The binder covers a mostly helical face of a TetR family transcriptional regulator C-terminal domain-containing protein from Pseudonocardiaceae, where aromatic and aliphatic side chains form a patch bordered by acidic and basic ones.

Target sequence: MTSLNRPGPALDTVRDFIRSYVTECREDAERKGCLVTNTATELLPRDAKAARRVDIAFGELEAALAGTLSRAQQEGDLAPDKDPRALARFLVTFIQGIRVVGKTDDARRLHEAVDQALSLLA

Starting sequence of the 87-residue minibinder: SGASAALFQQFFSPRILEFLAKQGAPAARLLRDLREIVEDLAEESGDPEFRRLADEMREIERTQGDGVSADEVIRKSREVQAELRRQ

The two are predicted to dock like this:
């Protein structure tokens, strides 16, 4: 009768995703192929097709994060007074900022910023 | 320019697509979105490898439809990422 399928650690899934994204941004910044480090926001005013794709991609990533955070709430790991959609919007914005700053910032400052951002999920 | 490369790295990398698929995004939709970005990469860069990858993804869409696996989509994303890194 014991539950063999305990609810997954949805909150850990979000944390792991954010940390992995930041690690990948730093690895990309260390490569000499600079073409992959441009930000989508640099390109939005000049390219309507790119702007629409960015808007859609933000929405899809936000929805996935919000759904995962909502499941974390259902599992009891995210406080019931937190707003999963608002947190997801914040996290999507945060990781875009990390992609910009990660090109020139040191690892310790980035890890401290990530820790601060993830503390909102406590 | 670099618009599509930036979009790929920020929103369609293997880590992003793996996360989206695990959270329930349909693999067929992820593949279509990835293919569209890779077609833009091919046009922007002139690199025939991106055209080849886009053509492969189009064939997968045609033959597998809604039956495409998340693993296959993530694998294609890794191939795109590897090609971007060679540049």
């Amino acid at each position: 009768m014991t539950s063999l399928n305990r609810p997954g650690p949805a909150l850990d899934t979000v944390r792991d995703f954010i940390r992995s994204y930041v690690t990948e941004c730093r690895e990309d910044a260390e490569r000499k192929g600079c073409l992959v480090t441009n930000t989508a926001t640099e390109l939005l005013p000049r390219d309507a097709k790119a702007a629409r794709r960015v808007d859609i991609a933000f929405g899809e990533l936000e929805a996935a994060l919000a759904g995962t955070l909502s499941r974390a709430q259902q599992e009891g790991d995210l406080a019931p007074d937190k707003d999963p959609r608002a947190l997801a919007r914040f996290l999507v914005t945060f990781i875009q900022g990390i992609r910009v700053v990660g090109k020139t910032d040191d690892a310790r400052r980035l890890h401290e910023a990530v820790d601060q951002a993830l503390s909102l999920l406590a | 320019s670099g618009a599509s490369a930036a979009l790929f790295q920020q929103f369609f990398s293997p880590r992003i697509l793996e996360f989206l698929a695990k959270q329930g995004a349909p693999a067929a939709r992820l593949l279509r979105d990835l293919r569209e970005i890779v077609e833009d990469l091919a046009e922007e860069s002139g690199d025939p490898e991106f055209r080849r990858l886009a053509d492969e993804m189009r064939e997968i869409e045609r033959t597998q439809g809604d039956g495409v696996s998340a693993d296959e989509v993530i694998r294609k994303s890794r191939e795109v990422q590897a090609e971007l890194r060679r540049q």

All structures and effects on binding here come from computational prediction, not measurement. Each round applies one or more swaps to the baseline, the best binder design so far.

How do Leu7Glu in helix 1 and Gln81Tyr in helix 5 affect complex formation? They are predicted to leave it about the same, so the baseline stands. Glu7 keeps leucine's contact with target Val54 and forms a salt bridge with target Arg53, which leucine only rests against. Position 81 moves its hydrogen bond from target Glu24 to Asp28, and the binder shifts on the surface. The new interactions may simply substitute for the old.

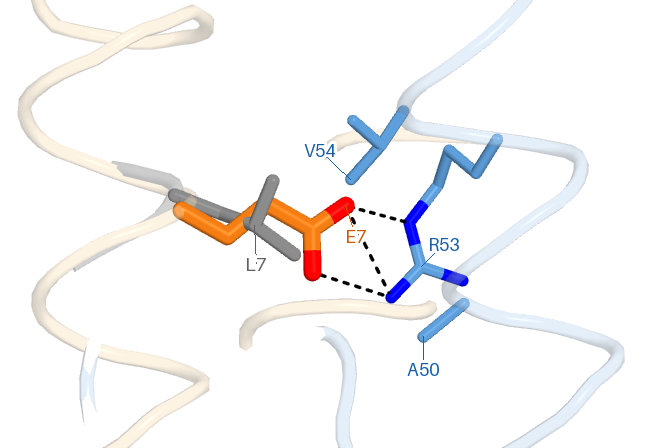
Leu7Glu near target Arg53 and Val54, with the old side chain gray, the new one orange and target residues blue. Dashes in these pictures mark polar contacts in a single prediction; the discussion ignores those that don't recur across predictions.

Would a variant with Phe19Ile in helix 2 outcompete the baseline? No, it is predicted to lose by a wide margin and is dropped. The binder's phenylalanine nestles among target Thr13, Phe17, Leu61, Ala64 and Leu65, whereas isoleucine reaches only Phe17 and Leu65. Being hydrophobic is apparently not enough: this pocket seems to need the breadth of the ring.

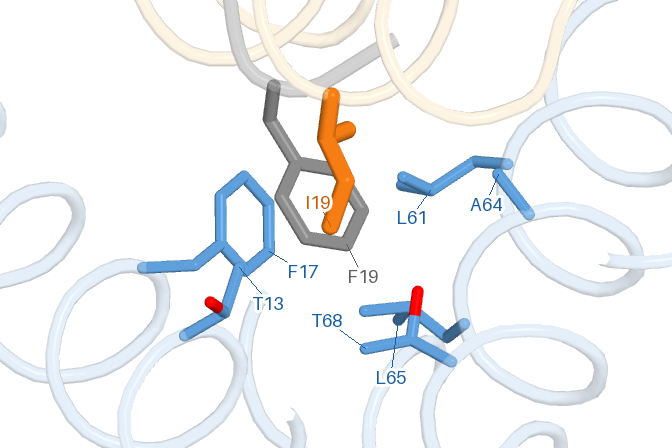
Phe19Ile among target Thr13, Phe17, Leu61, Ala64 and Leu65.

What's the binding verdict on Leu7Ala with Arg15Tyr in helix 2? Unfavorable: predicted binding weakens, and neither is kept. Alanine gives up leucine's packing against target Arg53 and Val54. Tyr15 adds contact with target Phe17 and Tyr21 but cannot keep arginine's salt bridge to Glu24, which also loses its hydrogen bond to binder Gln81. Either swap could be responsible.

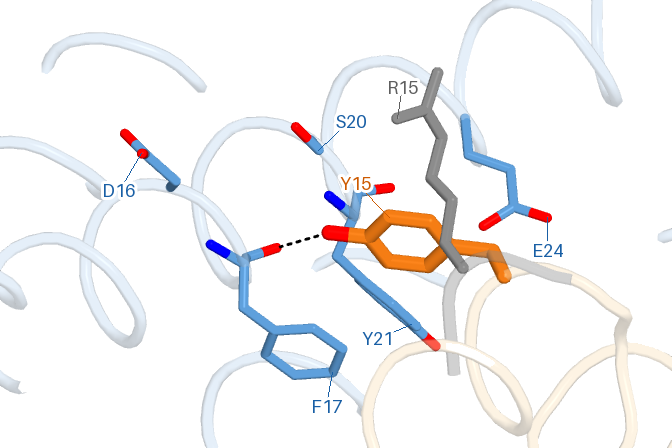
Arg15Tyr beside target Phe17, Ser20, Tyr21 and Glu24.

What happens to complex formation with Gly2Ser near the binder's N terminus and Gln10Met in helix 1? Little change is predicted, and the baseline stays. Ser2 meets target Glu42, where glycine only grazes Leu43. Met10 retains target Thr39 and Arg99 while exchanging Ala40 for Leu43 and Gln96. Flexible and similar in length, methionine seems a fair substitute for glutamine.

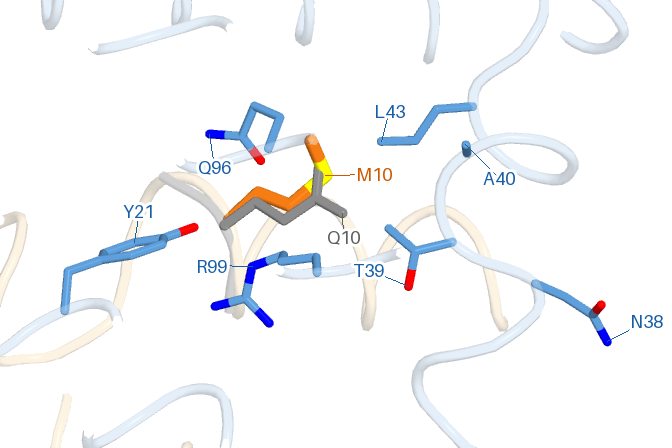
Gln10Met near target Thr39, Leu43, Gln96 and Arg99.

Could Gln23Arg in helix 2 with Glu36Gln in helix 3 beat the baseline to the target? No, the pair is expected to lose and is set aside. Arg23 still hydrogen-bonds to target Thr68, but replaces glutamine's bond to target Arg71 with a close approach of positive charges. Gln36 forfeits the salt bridge to target Arg53. Both look electrostatically costly, though this round cannot separate them.

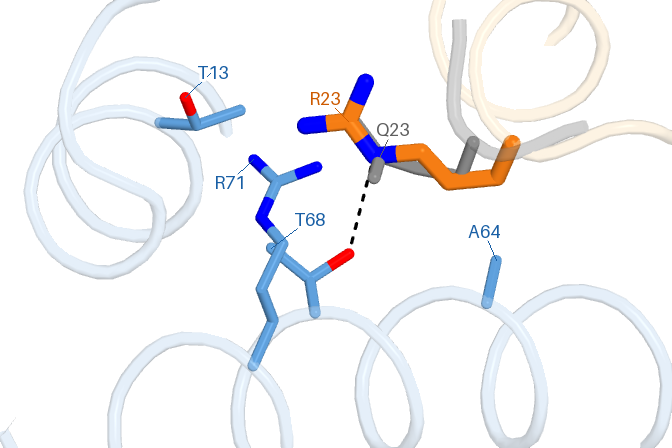
Gln23Arg beside target Ala64, Thr68 and Arg71.

How does Gln10Ile alone affect complex formation? It is predicted to disfavor it, so glutamine remains. Isoleucine keeps target Thr39 and Arg99 and trades Ala40 for Asn38, while binder Gln81 loses its hydrogen bond to target Glu24. Since methionine is tolerated here, branching next to the backbone is a likelier problem than lost polarity.

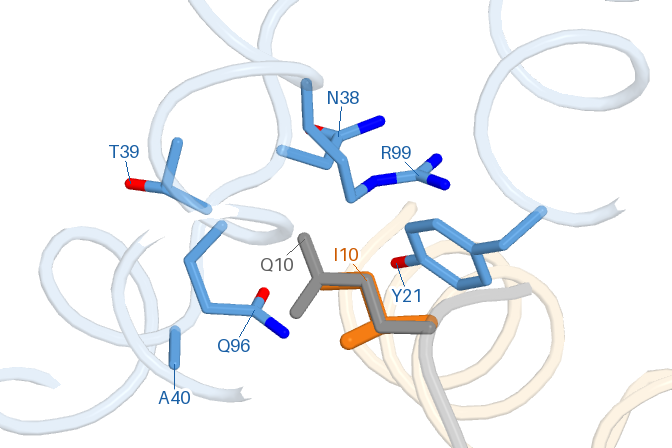
Gln10Ile near target Asn38, Thr39, Ala40 and Arg99.

Would Phe19Val with its helix 2 neighbor Leu20Ile outcompete the baseline? No, the prediction has it losing, and both are discarded. Of the pocket that phenylalanine fills, valine touches only target Phe17. Ile20 keeps target Leu61 and adds Glu60, but binder Gln23 loses its hydrogen bond to target Arg71. An underfilled pocket would fit the result, although the swaps are not separated here.

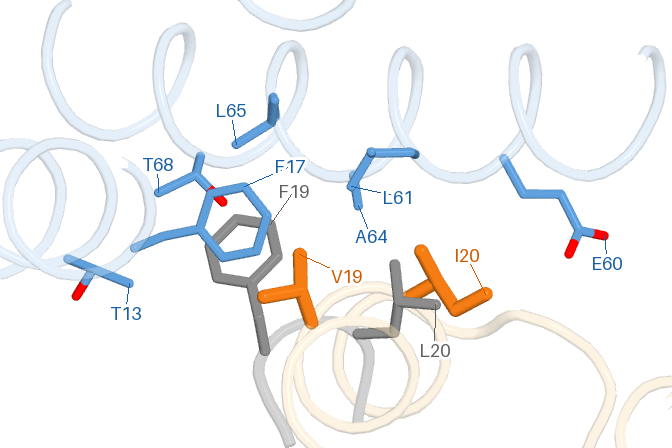
Phe19Val and Leu20Ile near target Phe17, Glu60, Leu61 and Leu65.

What's the verdict on Ile16Val in helix 2? Favorable: binding is predicted to strengthen, and this variant becomes the baseline. Valine lies against target Phe17 and Tyr21 just as isoleucine does, so the contacts do not explain the gain. A slightly smaller side chain may settle more comfortably against those rings.

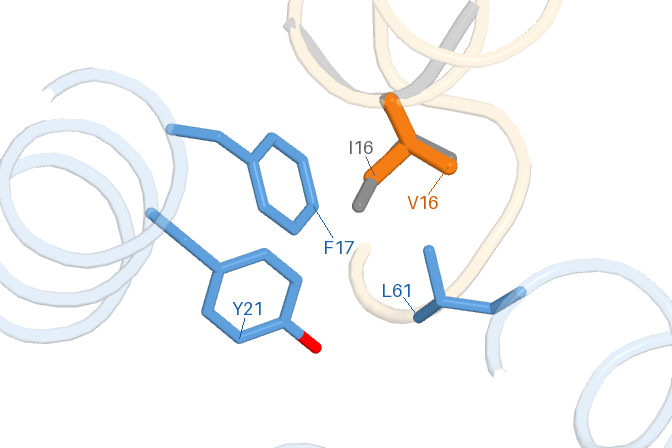
Ile16Val beside target Phe17, Tyr21 and Leu61.

What does Phe19Val by itself do to complex formation? It is predicted to disfavor it strongly, and phenylalanine stays. Valine holds target Phe17 and Ala64 but loses Thr13, Leu61 and Leu65. Binder Leu20 also parts from target Leu61, and binder Arg85 loses its salt bridge to target Glu24, suggesting that the ring helps seat the wider interface.

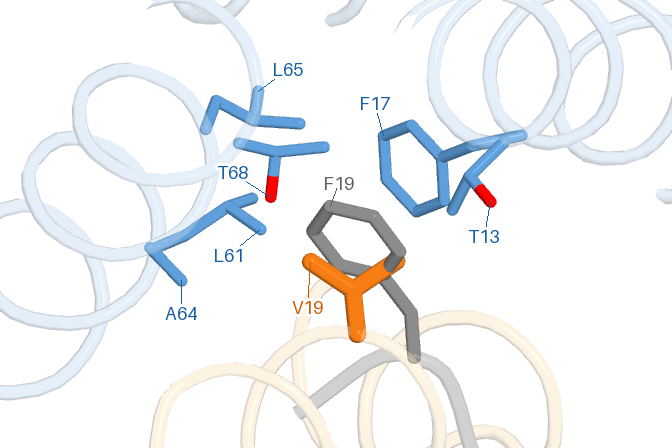
Phe19Val among target Thr13, Phe17, Leu61, Ala64 and Leu65.

Would Gln10Met with Asp33Arg in helix 3 win the target from the baseline? Yes, it is predicted to, and both swaps carry forward. Binder Asp33 sits near the like charge of target Glu60, and arginine turns that into a salt bridge. Met10 gives up glutamine's side-chain hydrogen bonds but rests against target Gln96 and Arg99, while binder Phe11 and Phe12 gain packing. Methionine's earlier neutral showing points toward the charge reversal, but no variant isolates it.

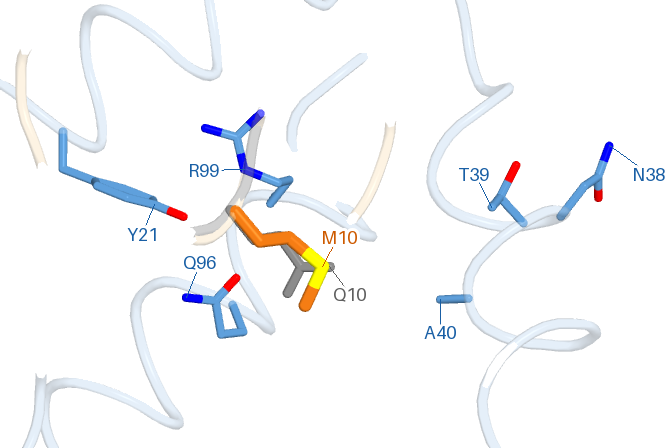
Gln10Met near target Tyr21, Gln96 and Arg99.

What's the binding verdict on Ala3Pro in helix 1 with Lys22Arg in helix 2? Indifferent: no real change is predicted, and neither is adopted. Proline, like alanine, only brushes target Leu43. Arg22 skims target Leu4 and Asn5, where lysine has no lasting partner. Both positions seem too peripheral to matter much here.

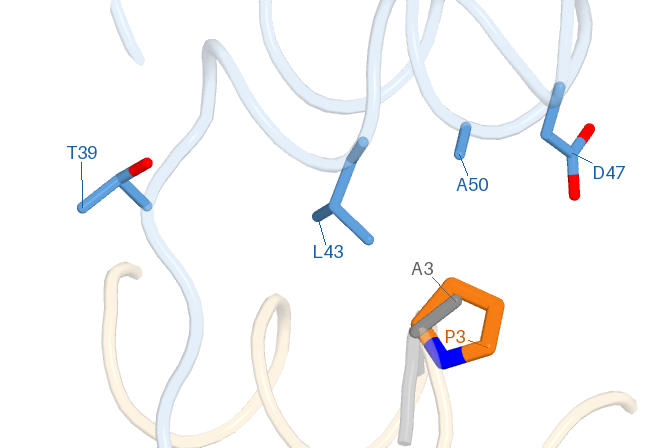
Ala3Pro near target Thr39 and Leu43.

How does complex formation respond to Arg15Val with Lys22Arg? It is predicted to be favored, and the pair joins the baseline. Val15 surrenders the salt bridge to target Glu24 but fits against Phe17, Ser20, Tyr21 and Glu24, bonding to the last through its backbone. Binder Arg85 gains a salt bridge to target Glu27, while binder Glu36 loses one to target Arg53. Arg22 merely approaches the like charge of target Arg6, so valine's fit is the likelier cause, though it is untested alone.

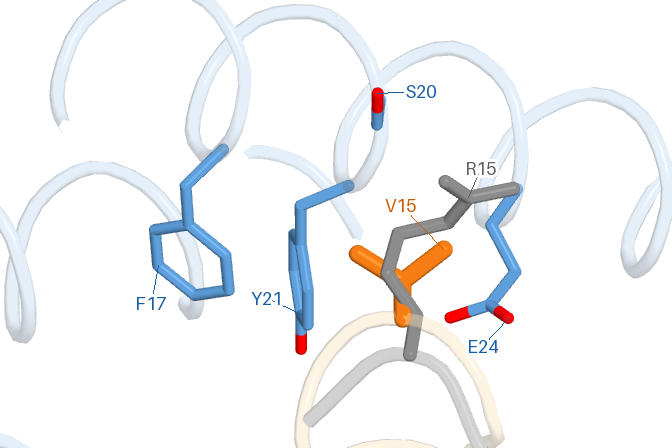
Arg15Val beside target Phe17, Ser20, Tyr21 and Glu24.

Would Gln9Phe in helix 1 with Glu18Gly in helix 2 outcompete the baseline? Plausibly not; they are modelled as evenly matched, so the baseline holds. Phe9 keeps the contact with target Val36 and the backbone hydrogen bond to Arg99, and adds packing against Asp28. Glycine loses glutamate's contact with target Leu4. The gain and loss may cancel, or both may be minor.

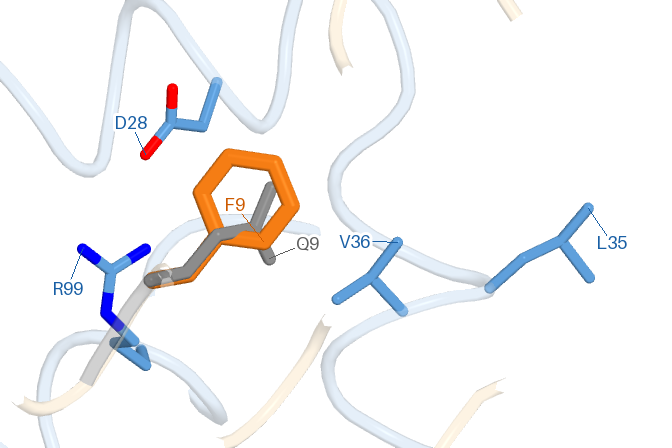
Gln9Phe near target Asp28, Val36 and Arg99.

What effect does Phe19His have on complex formation? It is predicted to hinder it, and the swap is dropped. Histidine keeps target Phe17 and Leu65 but misses Thr13, Leu61 and Ala64, and binder Phe11 also loses target Leu61. A smaller, more polar ring appears poorly suited to this largely hydrophobic pocket.

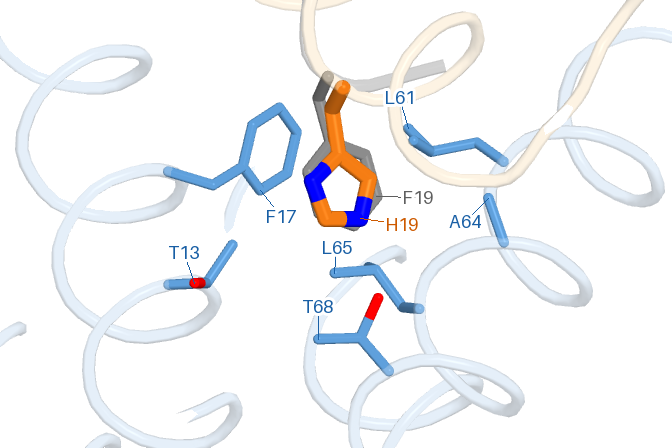
Phe19His among target Thr13, Phe17, Leu61, Ala64 and Leu65.

What's the verdict on Arg85Tyr in helix 5? Neutral: computed binding hardly changes, and arginine stays. Salt bridges to target Glu27 and Asp28 give way to a hydrogen bond and packing with Asp28, while contact with Arg31 persists. Exposed salt bridges often contribute little because water competes for them, which may explain the even trade.

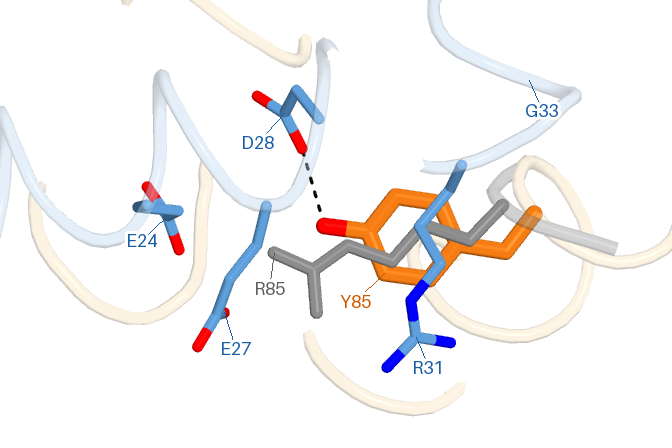
Arg85Tyr beside target Glu27, Asp28 and Arg31.

Could Gln23Glu with Ala70Arg in helix 5 displace the baseline from the target? Probably not; they are predicted to be about level, and neither carries forward. Glu23 keeps the hydrogen bond to target Thr68 and makes a salt bridge with Arg71, but loses touch with Ala64, perhaps offsetting any gain. Arg70 finds no stable partner, where alanine just grazes target Leu4.

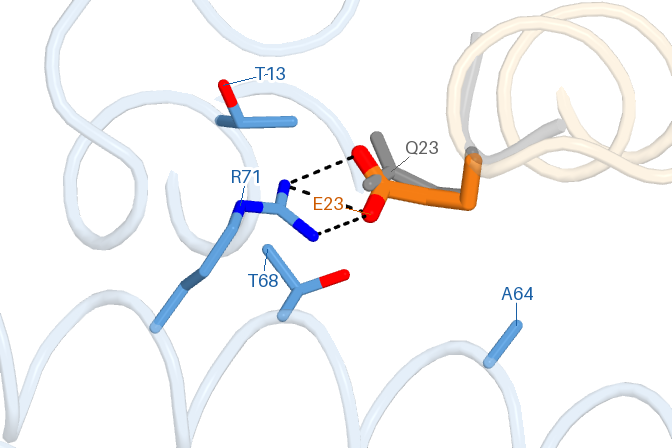
Gln23Glu beside target Ala64, Thr68 and Arg71.

What's the binding verdict on Leu7Trp with Gln9Trp? Unfavorable: weaker binding is expected, so the baseline is unchanged. Trp7 keeps target Val54 but trades Arg53 for Ala50. Trp9 leaves target Val36 for Asp28, Cys34 and Arg99, and binder Arg85 loses some contact with target Glu24 and Glu27. So much bulk on helix 1 may disturb the fit, though neither ring can be singled out.

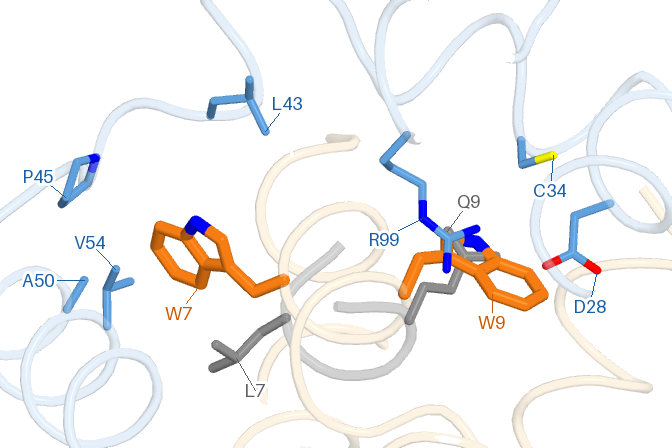
Leu7Trp and Gln9Trp near target Asp28, Cys34, Ala50, Val54 and Arg99.

How do Ser13Arg, in the loop after helix 1, and Asp40Glu in helix 3 affect complex formation? They are predicted to leave it essentially unaffected and are not kept. Arg13 replaces serine's hydrogen bond to target Glu24 with salt bridges to Glu24 and Asp28, while position 40 switches its salt bridge from target Arg53 to Lys49. Binder Arg85 loses some contact with target Glu24 and Glu27, so the arginines may be competing for one acidic patch.

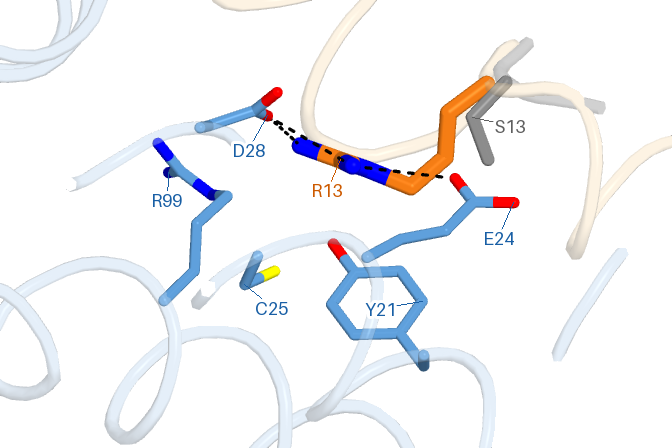
Ser13Arg near target Tyr21, Glu24, Cys25 and Asp28.

The best design overall carries Gln10Met, Arg15Val, Ile16Val, Lys22Arg and Asp33Arg. It is predicted to bind far better than the starting design, and its interface is modelled with confidence.

Final sequence: SGASAALFQMFFSPVVLEFLARQGAPAARLLRRLREIVEDLAEESGDPEFRRLADEMREIERTQGDGVSADEVIRKSREVQAELRRQ

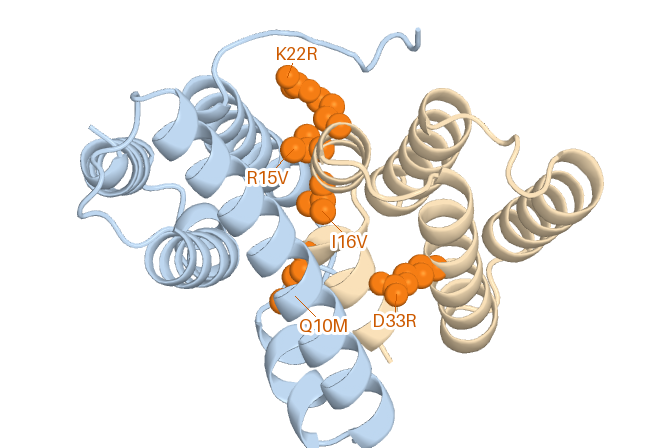
The final complex, with the target pale blue, the binder pale orange and side chains that differ from the start as orange spheres.

Against this target, the predictions favor a hydrophobic core built on binder helix 2. Above all they favor phenylalanine at position 19, filling the pocket of target Thr13, Phe17, Leu61, Ala64 and Leu65. Compact valines at 16 and probably 15 suit target Phe17 and Tyr21, with binder Phe11 and Leu20 covering target Leu61. On helix 1, a medium-sized side chain seems to suit position 7, and a flexible glutamine or methionine position 10.

Around that core, the favored designs complement the target's polar groups: arginine at 33 faces target Glu60, glutamine or glutamate at 23 meets target Thr68 and Arg71, and an acid at 40 pairs with target Arg53 or Lys49. The predictions argue against smaller or more polar residues at 19 and isoleucine at 10. Less certainly, because the swaps come in pairs, they also discourage a positive charge beside target Arg71 and tryptophans at both 7 and 9.